# Fitting an antibody to the charged face of an Nmd3 protein

A phenylalanine stands out from a helix at this site, an aromatic ring amid lysines, arginines and acidic side chains. It belongs to the target, an Nmd3 N-terminal domain-containing protein from a Candidatus Woesearchaeota archaeon. The binder is an antibody Fv. All structures and outcomes here are computed, not measured.

Target sequence: MQKQHNAEYFEAIIQIRPLNKEVIEYVFDLIKKRRDVFVSKTNFEKYGCDIYISDQRYAKSIGKRLKARFKGGILKKSMKLHSYSRIKSKKIYRVTICFRYENENQKDL

Starting antibody: VH: EVQLQESGPSLVKPSQTLSLTCSVTGVSDTDEDENWIRKFPGNKFEYMGYIFYDGTTYYNPSLKSRISFTRDTSKNQFYLKLNSVTTEDTATYYCAINTDMIWGAGTTVTVSS VL: DVVMTQSPVSLPVSLGDQASISCRSSQSLLYFGIFVYLHWFLQKPGQSPKLLIYKNLNFTSGVPDRFSGSGSGTDFTFKISRVEAEDLGVYFCFQVQHPPETFGGGTKLEIK

A model of the two together, with the target as the first chain:
């Protein structure tokens, strides 16, 4: 790897709202297929799951796949300032991809 | 109604390159994971690798220096090239989209002089 | 490479019998403590392989409810509660947790 990262390094957060095993599993399936991308942290809460990954470009791609796979889901993308690089004289951003999917294809209505 | 069909030579001589084509019909989507698997005599399967929807590739390390995958999304086709074949490469070759969903019928390739 | 060991190699049954097929992996197939990356598929003579169960507990469309999968970690079992003629063929387990992905050697389900 030309970049050096510690295990806590991340460039993006994929948020799944609310908790949904099928949606979360699909995200992990996609991450596993990219051998050069890792998950640095996960948070599981009553309201949802946050998945921190090392590649923001790939996180955006996962968002598009989620929208296509889970019809009726709502995708929201935002950028948050993470830091300022004095060496590069530029702001360093992290991407948050939030996917909200409240219809679970369940028969209870 | 999704169908995969492998095509290519049934006989290849040692040291040559094996080239196979997988044609996908009934689906116009080029975003599928595109996989190659082979089955040796004696019911032994070997996963050869995949092209992911974003163009990244994975090759089984046992084949890594000899194998390459490519695709042509305009034709709904993806391809296998295996260099420097030996008799040990004699197998039935399968293509699959999403290895856990749909397989082709397979094509038997014999490597013999 | 992860070694997948299936047993038995051949399983002769009568129609209506229960069938049980074992698959053992040389390494755990658990991912993040919750996902199990093991698949089961069936190949009948002259046919394409057909996925039956993916990720241990998820059935593909059209799979009868008499099929079940169980186990975790390294030891997995595929069961058919009442074997029918359409179930005959060779069953394979397939791990997708650890590259390179590897297959079991197969279990032939056949009539006594």

Numbering is sequential along each chain, and antibody residues are marked heavy or light. Each variant is compared with the parent, the best design so far, and its mutations carry forward only when it becomes the new parent.

## Tyrosines along the target helix

What happens with proline in place of light Tyr37?

Result: Predicted affinity decreases sharply. The tyrosine, in CDR-L1, hydrogen-bonds to target Asp29 and lies against target Lys32. The variant cannot be placed reliably, perhaps because proline both removes those contacts and constrains the backbone.

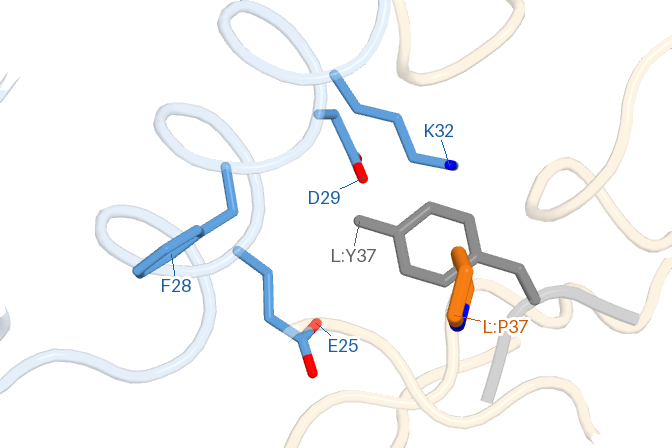
Proline (orange) in place of light Tyr37 (gray), with target Glu25, Phe28, Asp29 and Lys32 in blue. In every panel, a dashed line is a polar contact in that particular model; the discussion ignores those that don't recur across predictions.

How does arginine fare in place of heavy Tyr50?

Result: The calculation strongly disfavors it. This CDR-H2 tyrosine rests on target Lys33 and hydrogen-bonds to its backbone and to target Arg35. No dependable complex emerges with arginine, whose positive charge may repel both neighbors.

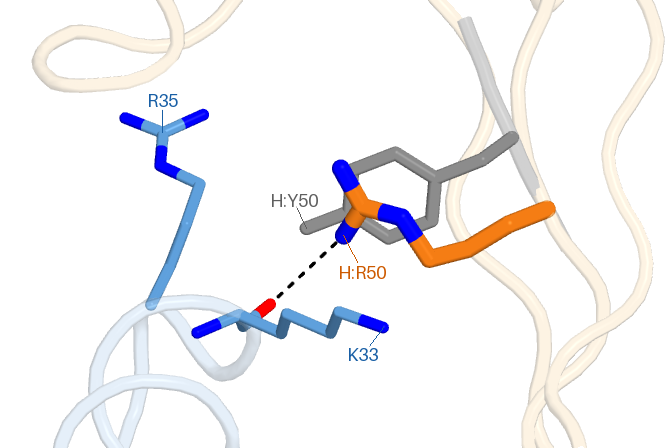
Arginine in place of heavy Tyr50, with target Lys33 and Arg35.

## Loops around the basic stretch

What comes of combining leucine in place of heavy Phe52, glutamine in place of light Phe32, and phenylalanine in place of both light Ile34 and light Pro99?

Result: Predicted affinity increases, and this variant becomes the parent. Light Phe34 settles against target Phe44, which isoleucine only grazes. Heavy Leu52 gives up target Leu30 but keeps target Lys33, Arg34 and Tyr58. Light Gln32 still meets target Phe28 and Val39, and light Phe99 still meets target Arg35. The new aromatic pairing may help, but no single mutation can take the credit.

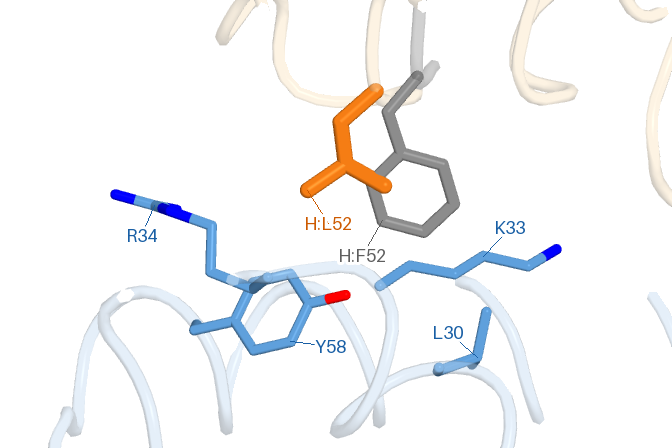
Leucine in place of heavy Phe52, with target Leu30, Lys33, Arg34 and Tyr58.

What about leucine in place of heavy Glu32, valine in place of heavy Thr56, glycine in place of heavy Asn98 and leucine in place of light Gln97?

Result: Predicted affinity is about unchanged. Heavy Val56 sits more snugly on target Arg34, while the other mutations remove a salt bridge to target Arg65, a contact with target Lys33 and a backbone hydrogen bond to target Lys32. Gains and losses may cancel.

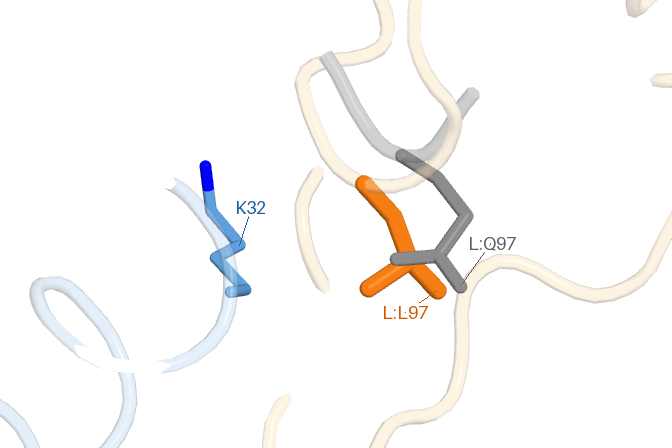
Leucine in place of light Gln97, with target Lys32.

What does glycine in place of heavy Asn98 do alone?

Result: The calculation shows no clear preference. This CDR-H3 position loses its contact with target Lys33, which suggests that the contact contributes little.

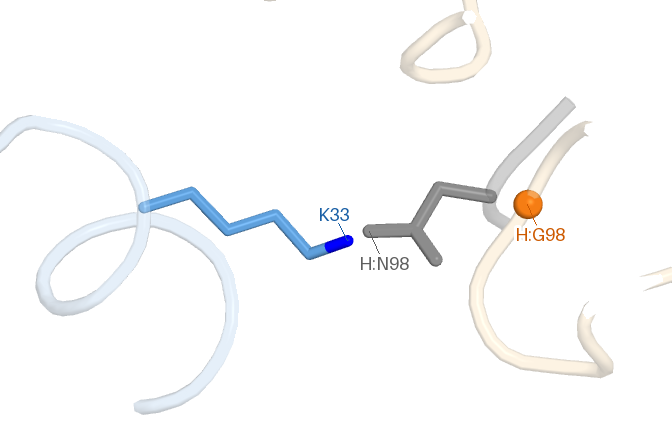
Glycine in place of heavy Asn98, with target Lys33.

How does the parent respond to leucine in place of both heavy Tyr50 and light Tyr31, tyrosine in place of light Phe34 and serine in place of light Lys55?

Result: There is a large predicted loss. In the parent, light Tyr31 touches target Phe28 and Lys32, light Phe34 touches target Phe44, and light Lys55 forms salt bridges with target Glu25 and Asp29. Serine lacks that charge, and leucine cannot supply the hydrogen bonds of heavy Tyr50. With no trustworthy model of the variant, the cause stays open.

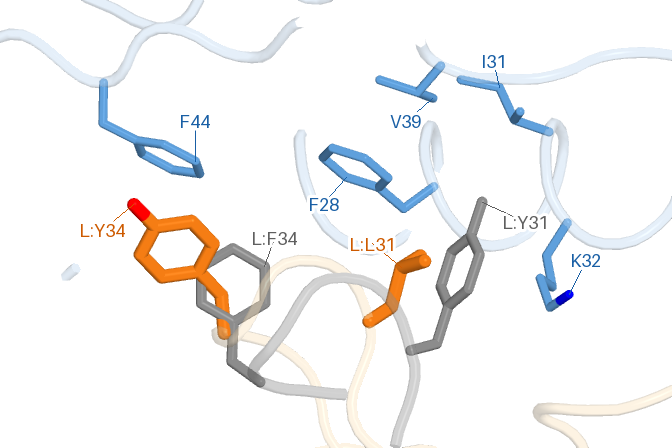
Leucine in place of light Tyr31 and tyrosine in place of light Phe34, with target Phe28, Lys32 and Phe44.

Does glutamine in place of heavy Asn98 shift the prediction?

Result: Predicted affinity stays about level. The longer amide makes no lasting contact with target Lys33, and light Lys55 loses its salt bridge to target Glu25. Neither interaction appears essential.

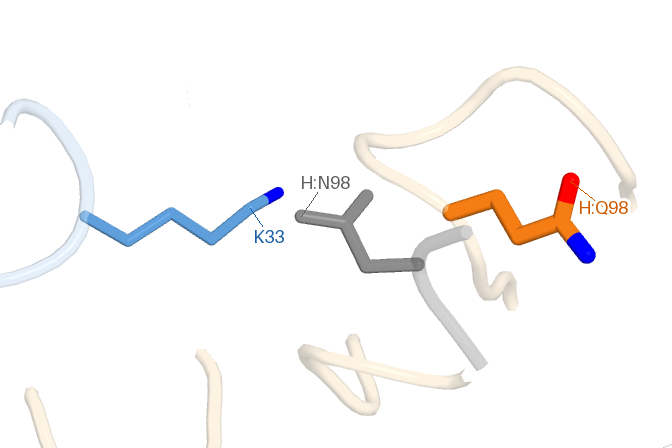
Glutamine in place of heavy Asn98, with target Lys33.

## CDR-L1 and CDR-H2

What follows from valine in place of light Tyr37?

Result: Predicted affinity decreases greatly. Valine still touches target Lys32 but cannot hydrogen-bond to target Asp29, and the bridge from light Lys55 to target Glu25 also goes. Nonpolar contact alone seems insufficient here.

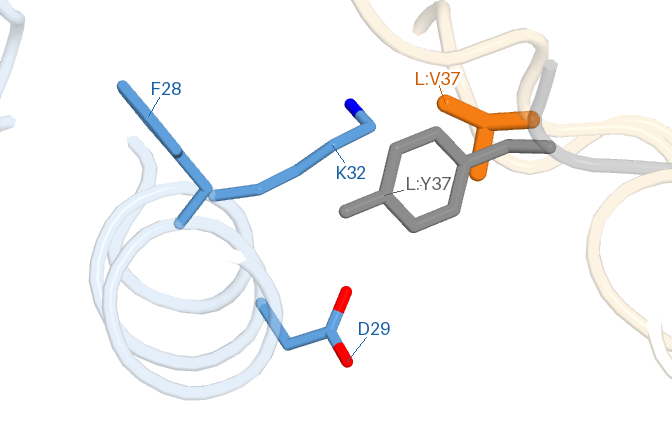
Valine in place of light Tyr37, with target Phe28, Asp29 and Lys32.

How does glutamate do in place of heavy Tyr58?

Result: It is disfavored by the calculation. The tyrosine lies across target Arg34 and Arg35, hydrogen-bonding to the first and to the backbone of the second. Glutamate only touches target Arg35 and forms no salt bridge with either arginine. Complementary charge apparently cannot replace the fit of the ring.

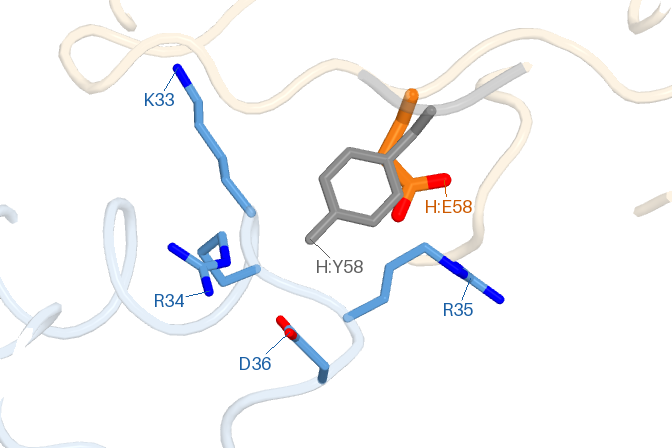
Glutamate in place of heavy Tyr58, with target Lys33, Arg34, Arg35 and Asp36.

What if CDR-H2 takes glutamate in place of both heavy Tyr50 and heavy Thr56, threonine in place of heavy Leu52 and leucine in place of heavy Tyr53?

Result: The predicted loss is large. No reliable arrangement is found, so the new contacts are unknown. The parent uses these positions to cover target Lys33 through Arg35, while heavy Tyr53 touches target Leu30, Tyr58 and Arg65 and hydrogen-bonds to target Ser61. Removing two rings may cost more than the added negative charge returns.

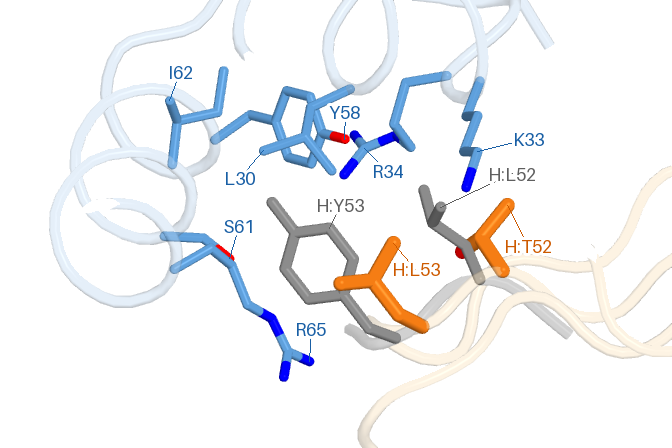
Leucine in place of heavy Tyr53 and threonine in place of heavy Leu52, with target Leu30, Lys33, Arg34, Tyr58, Ser61 and Arg65.

What is the effect of valine in place of heavy Thr56, glutamate in place of light Phe35, asparagine in place of light Tyr37 and tyrosine in place of light Asn58?

Result: The calculation strongly disfavors the set. In the parent, light Phe35 rests on target Glu25 and Phe28, and light Asn58 just brushes target Glu25. The variant's placement is uncertain, but plausible causes include putting an acid beside target Glu25 and removing the tyrosine that bonds to target Asp29.

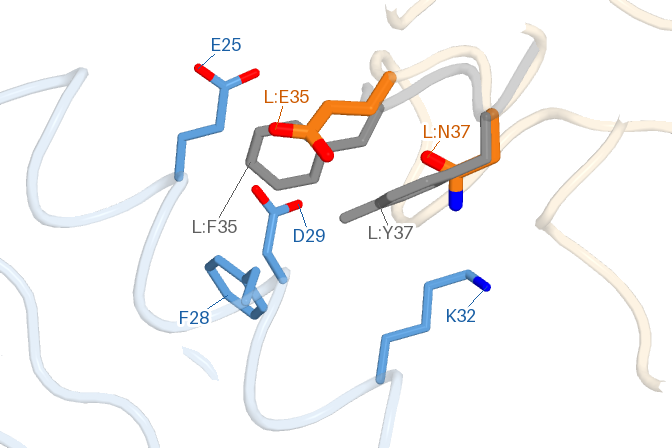
Glutamate in place of light Phe35 and asparagine in place of light Tyr37, overlaid on the parent's pose, with target Glu25, Phe28, Asp29 and Lys32.

What does valine in place of heavy Thr56 do by itself?

Result: It brings a predicted gain and becomes part of the parent. Threonine scarcely reaches target Arg34, whereas valine rests against it, and heavy Thr99 picks up target Lys33. Exchanging a hydroxyl for a methyl probably suits the nonpolar stem of the arginine.

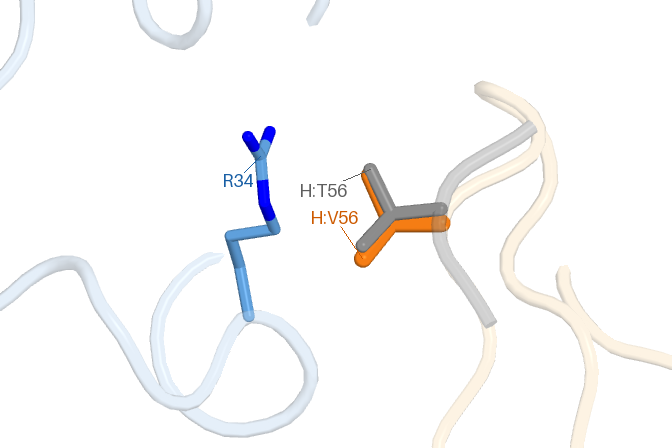
Valine in place of heavy Thr56, with target Arg34.

## Both chains along the helices

How does glutamate in place of heavy Asp33 compare?

Result: Predicted affinity decreases. Either acid at this CDR-H1 position forms a salt bridge with target Lys33. With glutamate, however, heavy Thr30, Leu52 and Tyr53 lose touch with target Arg69, Tyr58 and Leu30, respectively. The extra length may displace the surrounding loops.

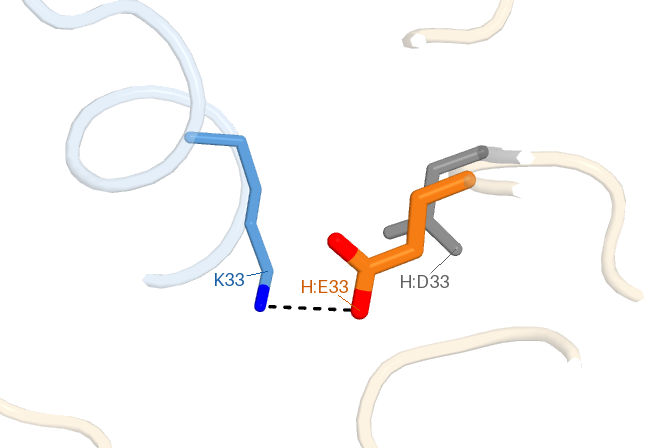
Glutamate in place of heavy Asp33, with target Lys33.

What happens with valine in place of light Phe35?

Result: Predicted affinity increases, making this the new parent. Valine keeps contact with target Glu25 and lets go of target Phe28. Nearby, light Phe34 gains target Lys21 and Ile24, and light Gln32 hydrogen-bonds to target Thr42. The smaller side chain may let the rest of CDR-L1 seat more closely.

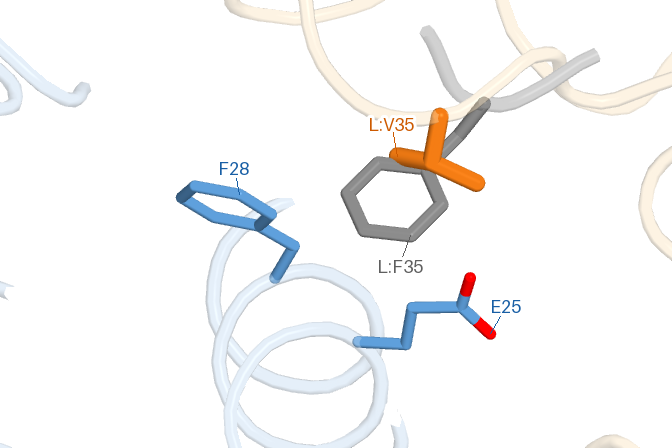
Valine in place of light Phe35, with target Glu25 and Phe28.

What comes of leucine in place of heavy Asp33, phenylalanine in place of heavy Val56, tryptophan in place of light Tyr31 and proline in place of light Phe34?

Result: A large predicted loss follows. Light Trp31 adds target Ile31 and Val39, and heavy Phe56 lies on target Arg34 and Arg35. But the salt bridge to target Lys33 disappears, as do hydrogen bonds from heavy Tyr50 and Tyr58 to target Arg35. Proline also abandons the patch formed by target Lys21, Ile24, Glu25, Phe28 and Phe44. The added bulk apparently does not compensate.

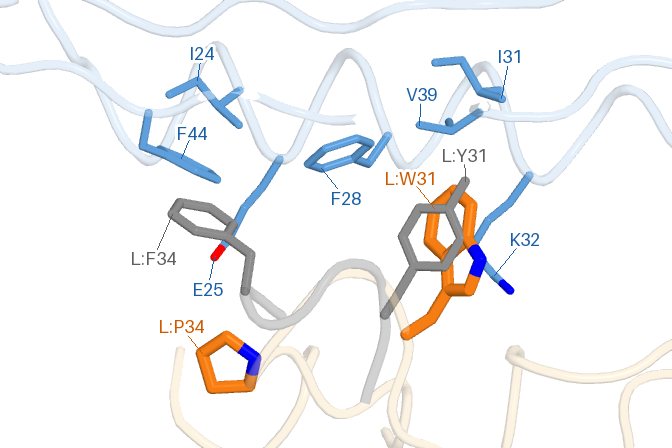
Tryptophan in place of light Tyr31 and proline in place of light Phe34, with target Ile24, Phe28, Ile31, Val39 and Phe44.

How does phenylalanine fare in place of heavy Tyr53?

Result: Predicted affinity hardly moves, so tyrosine stays. The hydrogen bond to target Ser61 is lost, but the ring touches that residue and target Leu30 while keeping target Tyr58 and Arg65. The hydroxyl seems dispensable.

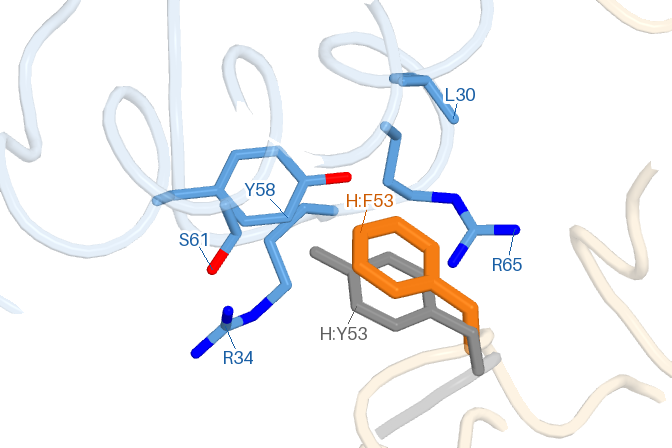
Phenylalanine in place of heavy Tyr53, with target Leu30, Tyr58, Ser61 and Arg65.

What about serine in place of light Tyr37?

Result: It is heavily disfavored by the calculation. Serine hydrogen-bonds to target Lys32 but loses the tyrosine's bonds to the side chain and backbone of target Asp29. A hydroxyl on so short a side chain probably lacks the reach.

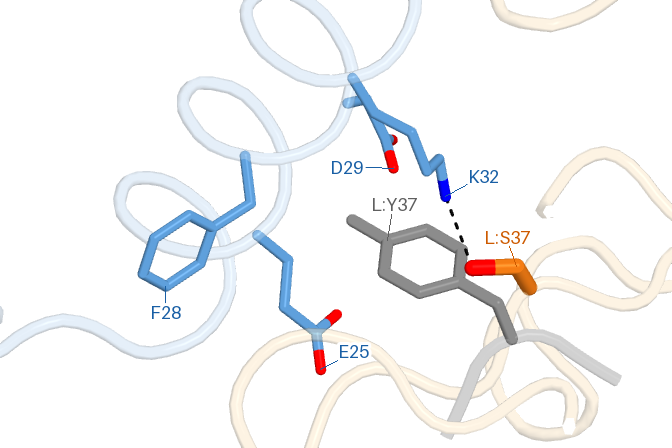
Serine in place of light Tyr37, with target Glu25, Phe28, Asp29 and Lys32.

## The whole interface

The best design carries heavy Leu52 and Val56 with light Gln32, Phe34, Val35 and Phe99. Its predicted affinity is far above that of the starting antibody, and its interface is modelled with confidence.

Final antibody: VH: EVQLQESGPSLVKPSQTLSLTCSVTGVSDTDEDENWIRKFPGNKFEYMGYILYDGVTYYNPSLKSRISFTRDTSKNQFYLKLNSVTTEDTATYYCAINTDMIWGAGTTVTVSS VL: DVVMTQSPVSLPVSLGDQASISCRSSQSLLYQGFVVYLHWFLQKPGQSPKLLIYKNLNFTSGVPDRFSGSGSGTDFTFKISRVEAEDLGVYFCFQVQHFPETFGGGTKLEIK

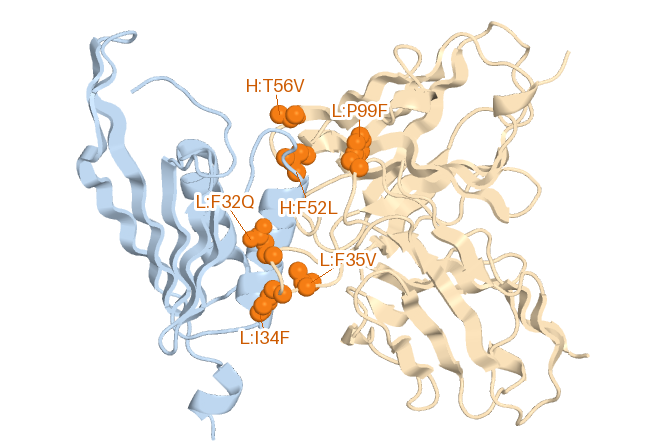
The final complex, with the target pale blue, the antibody pale orange and side chains that differ from the start as orange spheres.

Along the target helix, the predictions favor tyrosine at light 37, spanning target Lys32 and Asp29, and aspartate over glutamate at heavy 33, opposite target Lys33. Around target Arg34 and Arg35, they favor tyrosines at heavy 50 and 58 and a small nonpolar valine at heavy 56. At the patch around target Phe28 and Phe44, they favor a compact valine at light 35 beside an aromatic light 34, though that ring is never tested alone. Heavy 53 accepts tyrosine or phenylalanine, and heavy 98 tolerates both replacements tried.

The calculation disfavors shortening light Tyr37, putting a positive charge at heavy 50 and trading heavy Tyr58 for an acid. Charged as this surface is, the predictions favor side chains that lie against it and hydrogen-bond at a suitable distance over those that merely offer the opposite charge.